Client: The target is a lipoprotein from Pectobacteriaceae, possibly just one domain of it: MKISVIKKGIVGLLVALPLYGLAETKDPDLFVGYTTQDLTDALPAQLLNMIQRDKVVDAANHMVQTEYVDPTAGNKALVSLFMLPPDSDGNIPIASKPGDLDAVIASTEKEMLRQRIKPDQRAGKIDDATPFRCLQTILNNKVLHSLCSTLIKGRVLEVQAINTVDNIQDEAGLNKVIGQQNEFVIGMGKTLLALKK

The starting design is a 90-residue minibinder: MSKIFKKLFKLVEFLFEKVKKNPKNTKLFIWIIFRKSPLAMRILWLVEIEFDDDDDDDDDDELEEKIEEILEEFEEDILEEIDEIFDEED

Structure prediction before any mutation:
Amino acid sequence: MKISVIKKGIVGLLVALPLYGLAETKDPDLFVGYTTQDLTDALPAQLLNMIQRDKVVDAANHMVQTEYVDPTAGNKALVSLFMLPPDSDGNIPIASKPGDLDAVIASTEKEMLRQRIKPDQRAGKIDDATPFRCLQTILNNKVLHSLCSTLIKGRVLEVQAINTVDNIQDEAGLNKVIGQQNEFVIGMGKTLLALKK
Amino acid sequence: MSKIFKKLFKLVEFLFEKVKKNPKNTKLFIWIIFRKSPLAMRILWLVEIEFDDDDDDDDDDELEEKIEEILEEFEEDILEEIDEIFDEED
């Protein structure tokens, strides 16, 4: 399984982050009333038809990343929870303001453009108080790719997804796939918003 | 394959040693590395889709070459971003 070796390499890069974090960290890790473990435990084993697989946790840096897969449709998602970057004083800002989401989207778009990916934008809501925004691309393999972000519990929730599209020229079919991606983002966001300590 | 990832890990380790002189830079460095992972995963997903429909015979050489190109691009992106954000001259 050659692809699994590549994924182990990516996971290995992410595993190195805890070692660097241990050089910097004190004990945990409570941030805006929740630990990284609280959020990790709240991530569902399955959401819609997507089954959770590989999970990487860096509690010292308040980071979680996990993959979801629908093997019957070839759809995949990568769910990440992380902090805003440190400010000029080295403090980690609480992700809560509309400008914070704007900054995340701008940073994500910058990274996509560095990779020569020119995305379109779409928007939605987890609930009335919780907007999300996405950067999306249609790929030559008839795949809808997106990176969607929202602010939850002082953190960024990011969902990267790919979904196959049977006929990309069919607007109704494309909108159905966009809707499927939105439903996953909304379900994930609602699950994390519902977490109470 | 493991040689390519060892090169990338050594680069990350080298850069970490340079940035850890300032604890603020350490947190930012970790954030930067973490933020590269979604696009790396995107490429891997697309490779899986392309090769999942084919026979699994001689695709290994083409796959390995593609992976090397991807990792070299990430290496360049990491170096460029570190140069943009961190200034070792001061």
């Amino acid at each position: 399984m050659k692809i699994s070796v590549i994924k182990k390499g990516i996971v290995g890069l992410l595993v190195a982050l805890p070692l660097y974090g241990l050089a910097e960290t004190k004990d945990p890790d409570l941030f805006v009333g929740y630990t990284t473990q609280d959020l990790t435990d709240a991530l569902p084993a399955q959401l819609l038809n997507m089954i959770q697989r590989d999970k990487v946790v860096d509690a010292a840096n308040h980071m979680v990343q996990t993959e979801y897969v629908d093997p019957t449709a070839g759809n995949k998602a990568l769910v990440s929870l992380f902090m805003l970057p440190p400010d000029s004083d080295g403090n980690i800002p609480i992700a809560s303001k509309p400008g914070d989401l704007d900054a995340v989207i701008a940073s994500t778009e910058k990274e996509m453009l560095r990779q020569r990916i020119k995305p379109d934008q779409r928007a939605g809501k987890i609930d009335d108080a919780t907007p999300f925004r996405c950067l999306q691309t249609i790929l030559n393999n008839k795949v809808l790719h997106s990176l969607c972000s929202t602010l939850i519990k002082g953190r960024v929730l990011e969902v990267q997804a790919i979904n196959t599209v049977d006929n990309i020229q069919d607007e109704a079919g494309l909108n159905k796939v966009i809707g499927q991606q939105n439903e996953f983002v909304i379900g994930m966001g609602k699950t994390l918003l519902a977490l109470k300590k | 394959m493991s040689k390519i990832f060892k090169k990338l890990f050594k680069l990350v380790e080298f850069l970490f040693e340079k940035v850890k002189k300032n604890p603020k830079n350490t947190k930012l460095f970790i954030w930067i590395i973490f933020r590269k992972s979604p696009l790396a995963m995107r490429i891997l997903w697309l490779v899986e889709i392309e090769f999942d429909d084919d026979d699994d015979d001689d695709d290994d050489d083409e796959l390995e070459e593609k992976i090397e190109e991807i990792l070299e691009e990430f290496e360049e992106d990491i170096l460029e971003e570190i140069d943009e954000i961190f200034d070792e001259e001061d």

How does it sit?

Consultant: Every structure here, and every gain, loss or neutral effect, is a computational estimate rather than a measurement. The binder's third helix lies across the target's sheet, around Phe82 and Gln160, and reaches a target helix at Glu111. Its first helix rests on the target's N-terminal stretch, from Ile6 to Tyr20.

Client: What does the mutation W31Y do?

Consultant: It is predicted to impair binding severely. In the binder's third helix, Trp31 lies against target Pro85 and hydrogen-bonds to the backbone of Met83. With tyrosine no reliable complex emerges, perhaps because the smaller ring cannot reproduce that fit.

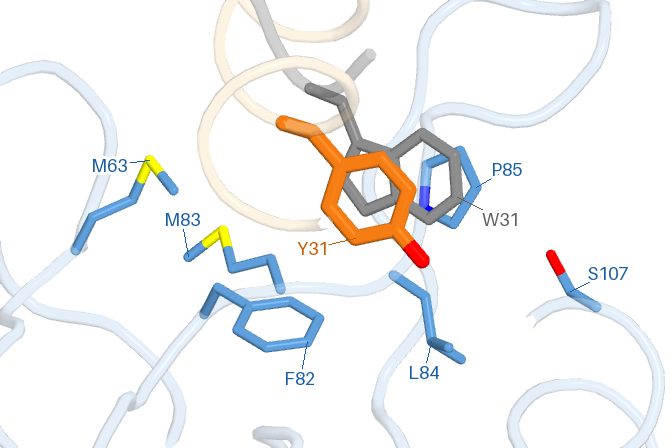
W31Y near target Phe82, Met83 and Pro85, with the old side chain gray, the new one orange and target residues blue. Each close-up shows one of several predicted models, with close polar atoms joined by dashes; the text follows the consensus of the predictions, so the two can differ.

Client: And W45F?

Consultant: It comes out far behind in the prediction. Trp45, further along that helix, hydrogen-bonds to target Glu67 and covers Lys76, Leu78, Gln160 and Ile162. Phenylalanine is smaller and has no hydrogen-bond donor, which may be why this design finds no convincing placement.

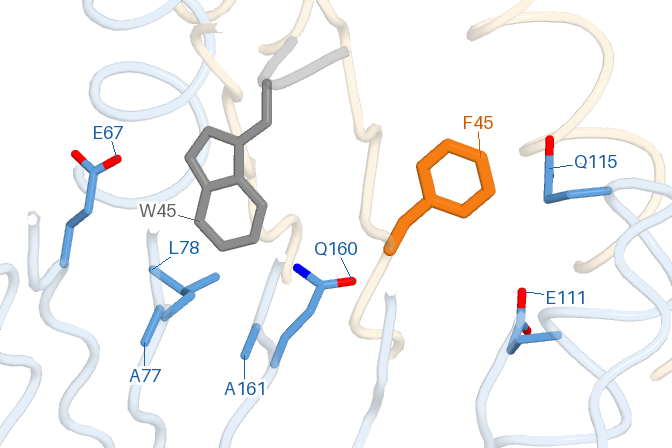
W45F laid onto the earlier pose, near target Glu67, Leu78 and Gln160.

Client: What about M1L, F5L, E13K and F16P together?

Consultant: Predicted affinity increases, and all four are carried forward. The pose shifts, moving the binder's N-terminal end onto the sheet. Met1 and Phe5 lay against target Ile6; now Leu1 meets Asp54, Thr66 and Leu78, while Leu5 meets Val56 and Gln65. Binder positions 13 and 16 lose touch with target Tyr20. The leucines plausibly suit the sheet's nonpolar patches, but no single mutation can take the credit.

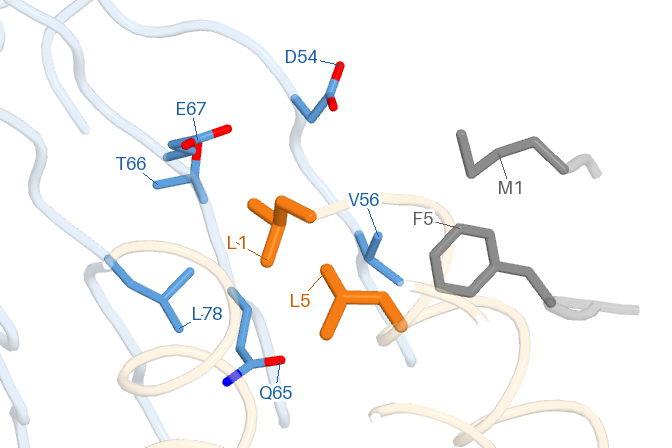
M1L and F5L, with the old binder laid onto the new pose, near target Asp54, Val56 and Leu78.

Client: How does M41Y fare on that design?

Consultant: It comes out ahead in the prediction, giving the best design so far. Met41, in the third helix, touched only target Leu78. Tyrosine keeps that, reaches Gln160 and Ile162, and hydrogen-bonds to Glu67, while binder Trp45 withdraws from Ala77, Leu78 and Gln160. A ring with a polar tip seems well matched to this mixed surface.

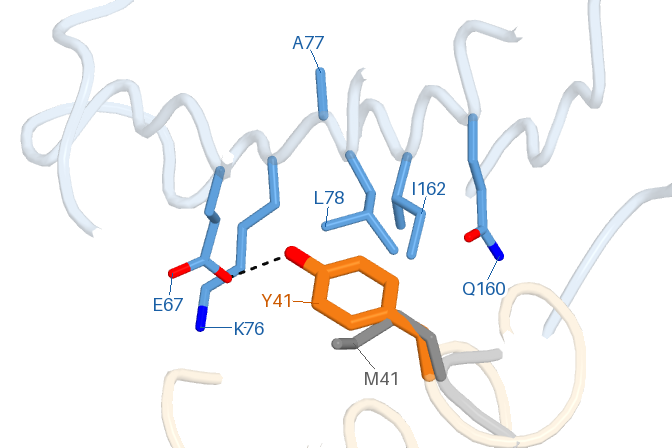
M41Y among target Glu67, Leu78, Gln160 and Ile162.

Client: What if L8I, V12L, K24A and R42A are combined?

Consultant: Predicted affinity decreases sharply, with no dependable pose left. Binder Leu8 and Val12 rested on target Met63, Lys24 on the Pro86 loop, and Arg42 hydrogen-bonded to Thr137 and His145. Alanine cannot make those bonds, but any of the four mutations could be responsible.

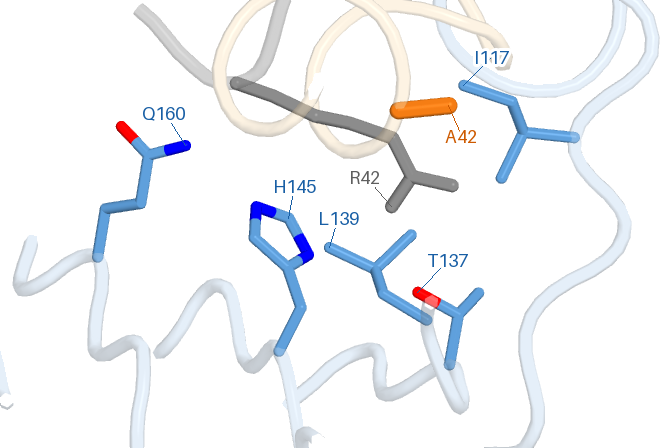
R42A laid onto the earlier pose, near target Thr137, Leu139 and His145.

Client: What happens with K36Q?

Consultant: It is expected to hurt badly. Lys36, in the binder's third helix, forms a salt bridge with target Glu111, though it also sits near the positive Arg114. With neutral glutamine the placement becomes uncertain, suggesting that the attraction outweighs the repulsion.

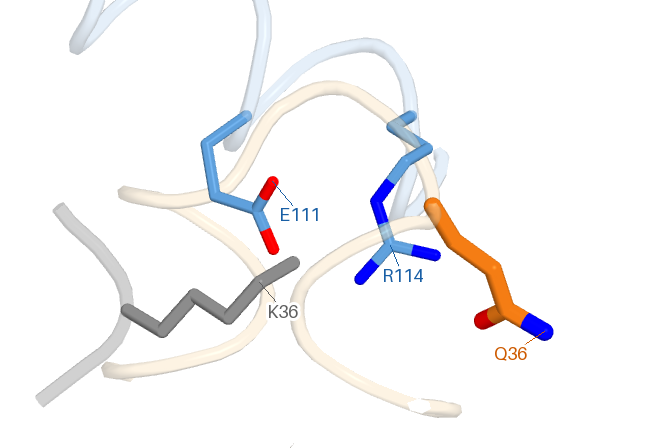
K36Q laid onto the earlier pose, beside target Glu111 and Arg114.

Client: And E48Y?

Consultant: This one is predicted to be harmful. Glu48, late in the third helix, only grazed target Lys76, and tyrosine finds no lasting partner. Binder Leu8 and Val12 also slip off target Met63. Losing a negative charge near Lys76 may matter, but the contacts offer no firm explanation.

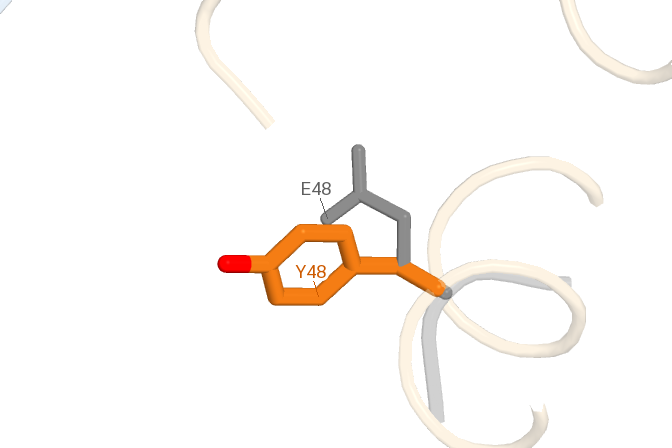
E48Y, with the old binder laid onto the new pose and no target residue close enough to draw.

Client: What does S2A do?

Consultant: It comes out behind in the prediction. Ser2, in the binder's opening loop, sat against target Asp54, which alanine hardly reaches. Binder Ser37 loses its hydrogen bond to target Gln65, and Tyr41 switches its own from Glu67 to Gln65. The serine may help keep the binder in register.

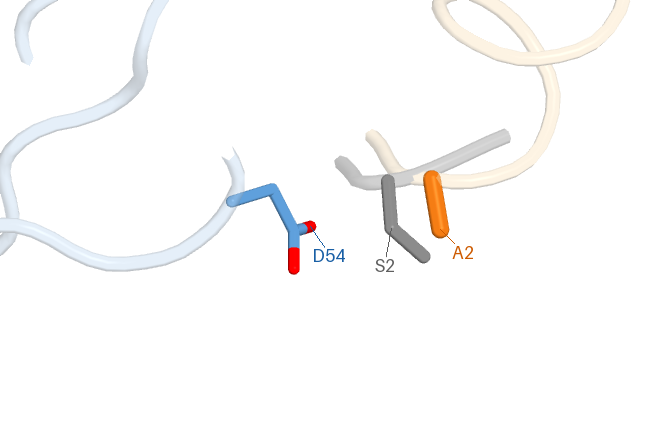
S2A beside target Asp54.

Client: How about R35I, S37L, Y41F and L46A as a set?

Consultant: They are predicted to be very harmful, and no trustworthy complex forms. In the third helix, Arg35 paired with target Glu158 and hydrogen-bonded to Ser107 and Thr108, Ser37 bonded to Gln65, and Tyr41 to Glu67; Leu46 only brushed Leu139. Removing so many polar links is a likely cause, though the trial cannot separate the mutations.

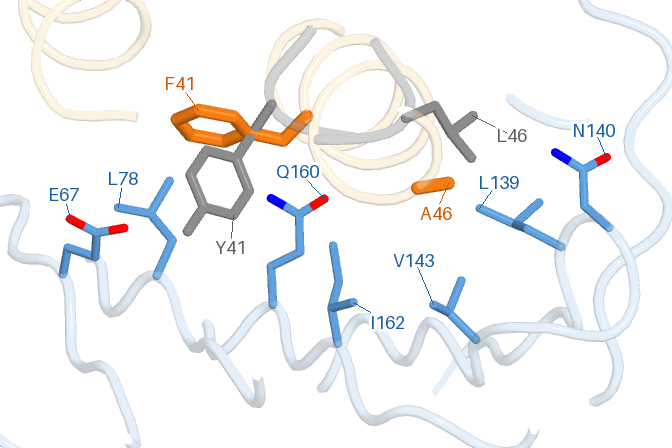
Y41F and L46A near target Glu67, Leu139 and Ile162.

Client: What about K36L?

Consultant: Predicted affinity decreases steeply, and the pose is unresolved. Leucine could mimic the nonpolar stem of binder Lys36, but not its salt bridge to target Glu111. Together with the glutamine result, that points to the charge as the useful feature.

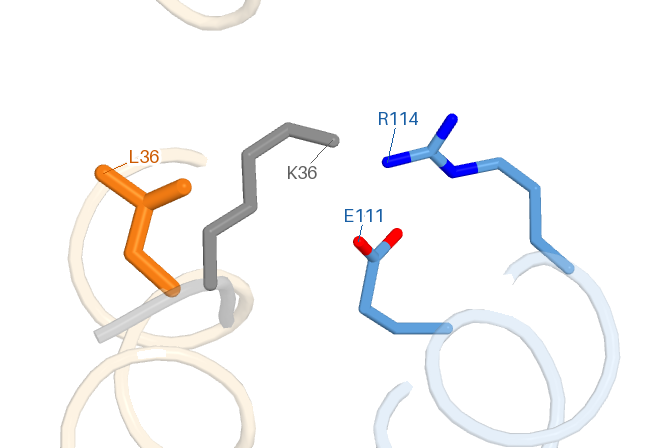
K36L laid onto the earlier pose, next to target Glu111 and Arg114.

Client: And L39N?

Consultant: It is expected to hurt a great deal. Leu39, in the third helix, nestles against Glu111, Met112 and Gln115 on the target's helix. Asparagine yields no credible docking, probably because a polar amide is a poor substitute for that hydrophobic contact.

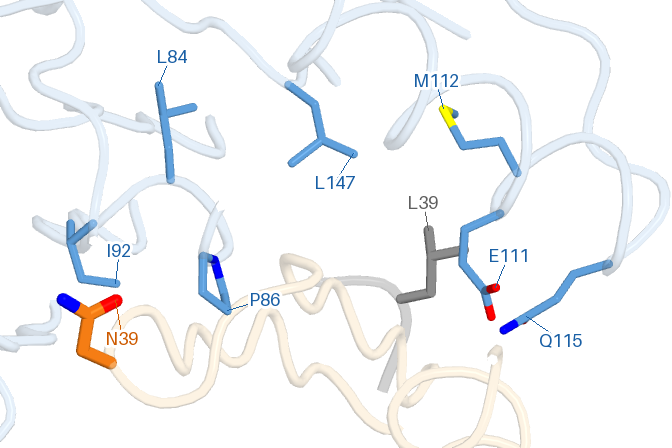
L39N laid onto the earlier pose, near target Glu111, Met112 and Gln115.

Client: How does F34H do?

Consultant: It is predicted to impair binding. Phe34, in the third helix, spans Met63, Gln65, Ser80 and Phe82 on the target's sheet. Histidine retains only Met63 and Phe82, and binder Ser37 loses its bond to Gln65. The smaller, more polar ring apparently covers too little.

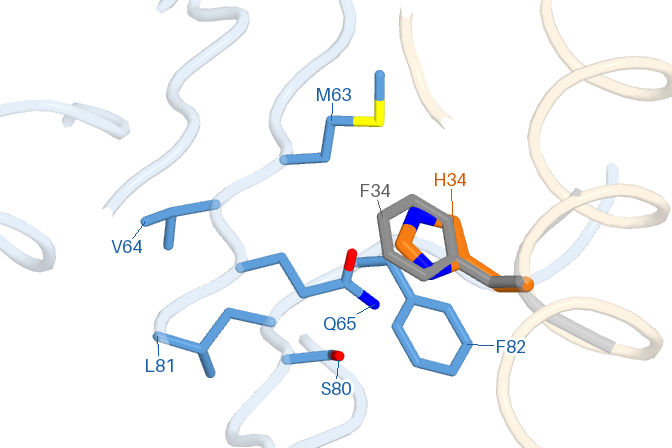
F34H over target Met63, Gln65, Ser80 and Phe82.

Client: What does W45F do on the best design so far?

Consultant: Here it is predicted to improve binding, and it is kept. Binder Trp45 touched target Lys76, Leu139, Val143 and Ile162; phenylalanine keeps just Val143 and Ile162. Binder Ser2 gains a backbone hydrogen bond to target Asp54, while Val12 loses its contacts.

The same mutation was very costly in the prediction when Trp45 held target Glu67, Leu78 and Gln160. Binder Tyr41 now does that job, which probably frees position 45 for a smaller ring, although the N-terminal end has changed too.

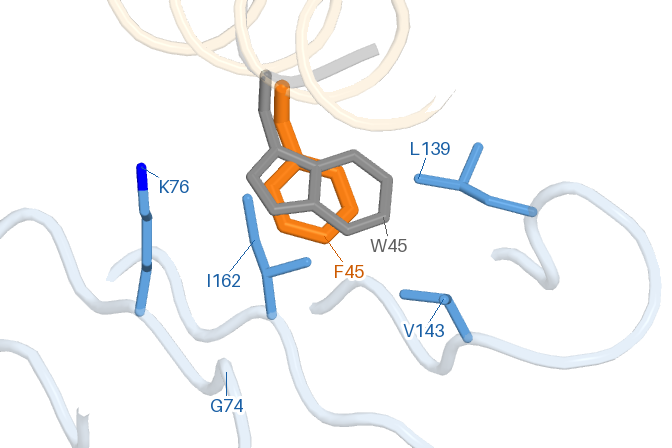
W45F near target Lys76, Val143 and Ile162.

Client: And D53N?

Consultant: It is predicted to be harmless, with no real gain, so the aspartate stays. At this position, at the end of the binder's third helix, neither side chain keeps a steady hold on the target.

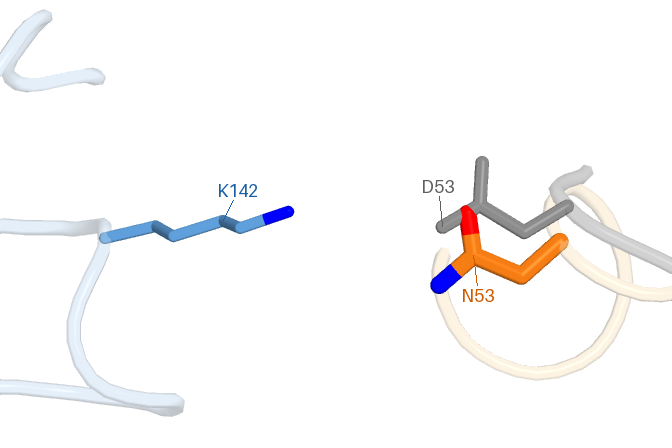
D53N near target Lys142.

Client: What does W31Y do in this background?

Consultant: It comes out behind in the prediction, though a pose survives this time. Like Trp31, the tyrosine touches target Phe82, Leu84 and Pro85, but it misses Val104. It gains a hydrogen bond to Ser107 while binder Arg35 loses its own. Both trials suggest that this site prefers the larger ring.

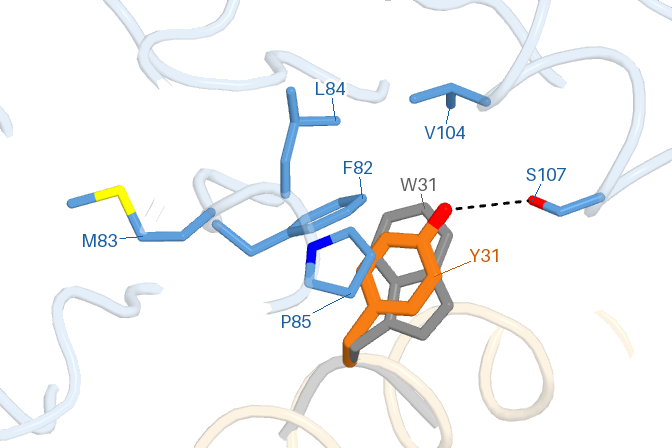
W31Y among target Phe82, Pro85, Val104 and Ser107.

Client: What about L5F, K36Q, I43R and F86L together?

Consultant: The combination is expected to hurt. Binder Phe5 covers more sheet than leucine did, adding target Thr66, Glu67 and Leu78, but Gln36 trades the Glu111 salt bridge for a hydrogen bond. Binder position 43 still only skims target Gln115, and 86 stays clear of the interface. The lost charge is a suspect, given the earlier trials, but is not isolated here.

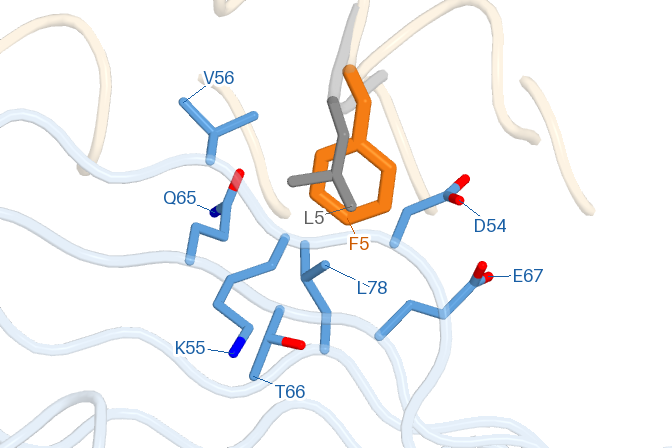
L5F near target Val56, Gln65, Thr66 and Leu78.

Client: What happens with D54S in the binder?

Consultant: Predicted affinity decreases drastically, and no reliable pose remains. The binder's Asp54 lies in an acidic loop and has no lasting contact with the target, so the contacts do not explain this.

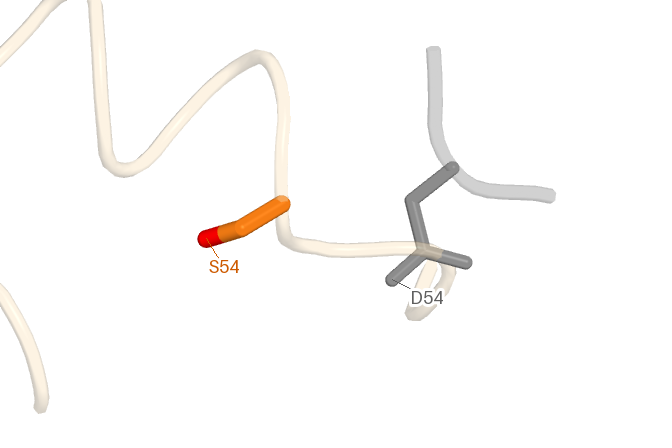
Binder D54S laid onto the earlier pose, with no target residue near enough to draw.

Client: And F34L?

Consultant: It is predicted to be harmful. Like histidine, leucine at binder position 34 keeps target Met63 and Phe82 but gives up Gln65 and Ser80. Hydrophobicity alone therefore seems insufficient without the breadth of the phenyl ring.

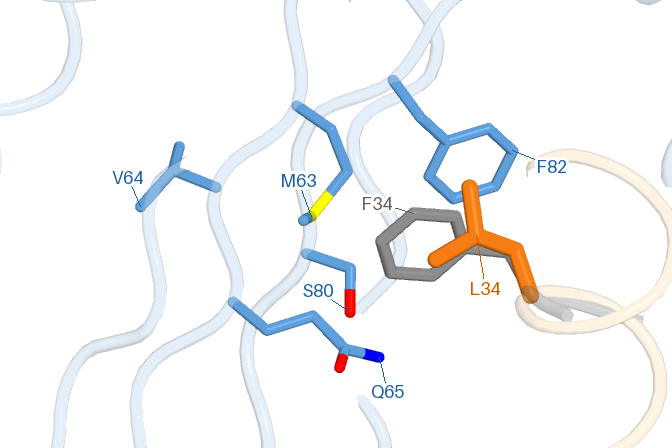
F34L over target Met63, Gln65, Ser80 and Phe82.

Client: Which design is best overall?

Consultant: The one carrying M1L, F5L, E13K, F16P, M41Y and W45F. It comes out far ahead of the start in the prediction, with a confidently modelled interface.

Its sequence is: LSKILKKLFKLVKFLPEKVKKNPKNTKLFIWIIFRKSPLAYRILFLVEIEFDDDDDDDDDDELEEKIEEILEEFEEDILEEIDEIFDEED

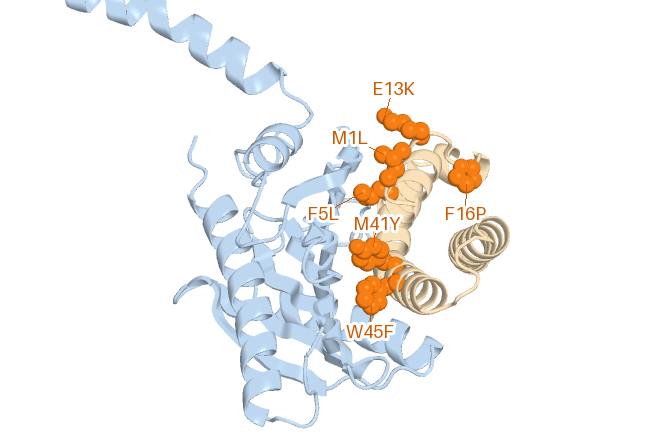
The final complex, target pale blue and binder pale orange, with side chains that differ from the start as orange spheres.

Client: So what does this target want from a binder?

Consultant: The predictions favor a helix laid across the sheet, with well-fitted hydrophobic side chains. They prefer binder Trp31 by target Pro85 and Val104, Phe34 spanning Met63 to Phe82, and Leu39 against Met112. Binder Tyr41 suits the surface from target Glu67 to Ile162, and with it in place, phenylalanine is preferred at 45.

They also favor a positive Lys36 facing target Glu111, and Ser2 beside target Asp54. Binder Arg35, Ser37 and Arg42 supply polar links, and Leu5 and Leu8 rest on target Val56, though these were only changed in groups.

The predictions argue against shrinking the rings at binder positions 31 and 34, neutralizing 36, making 39 polar, or putting tyrosine at 48. They also caution against assuming that a residue without target contacts, such as the binder's Asp54, is free to change.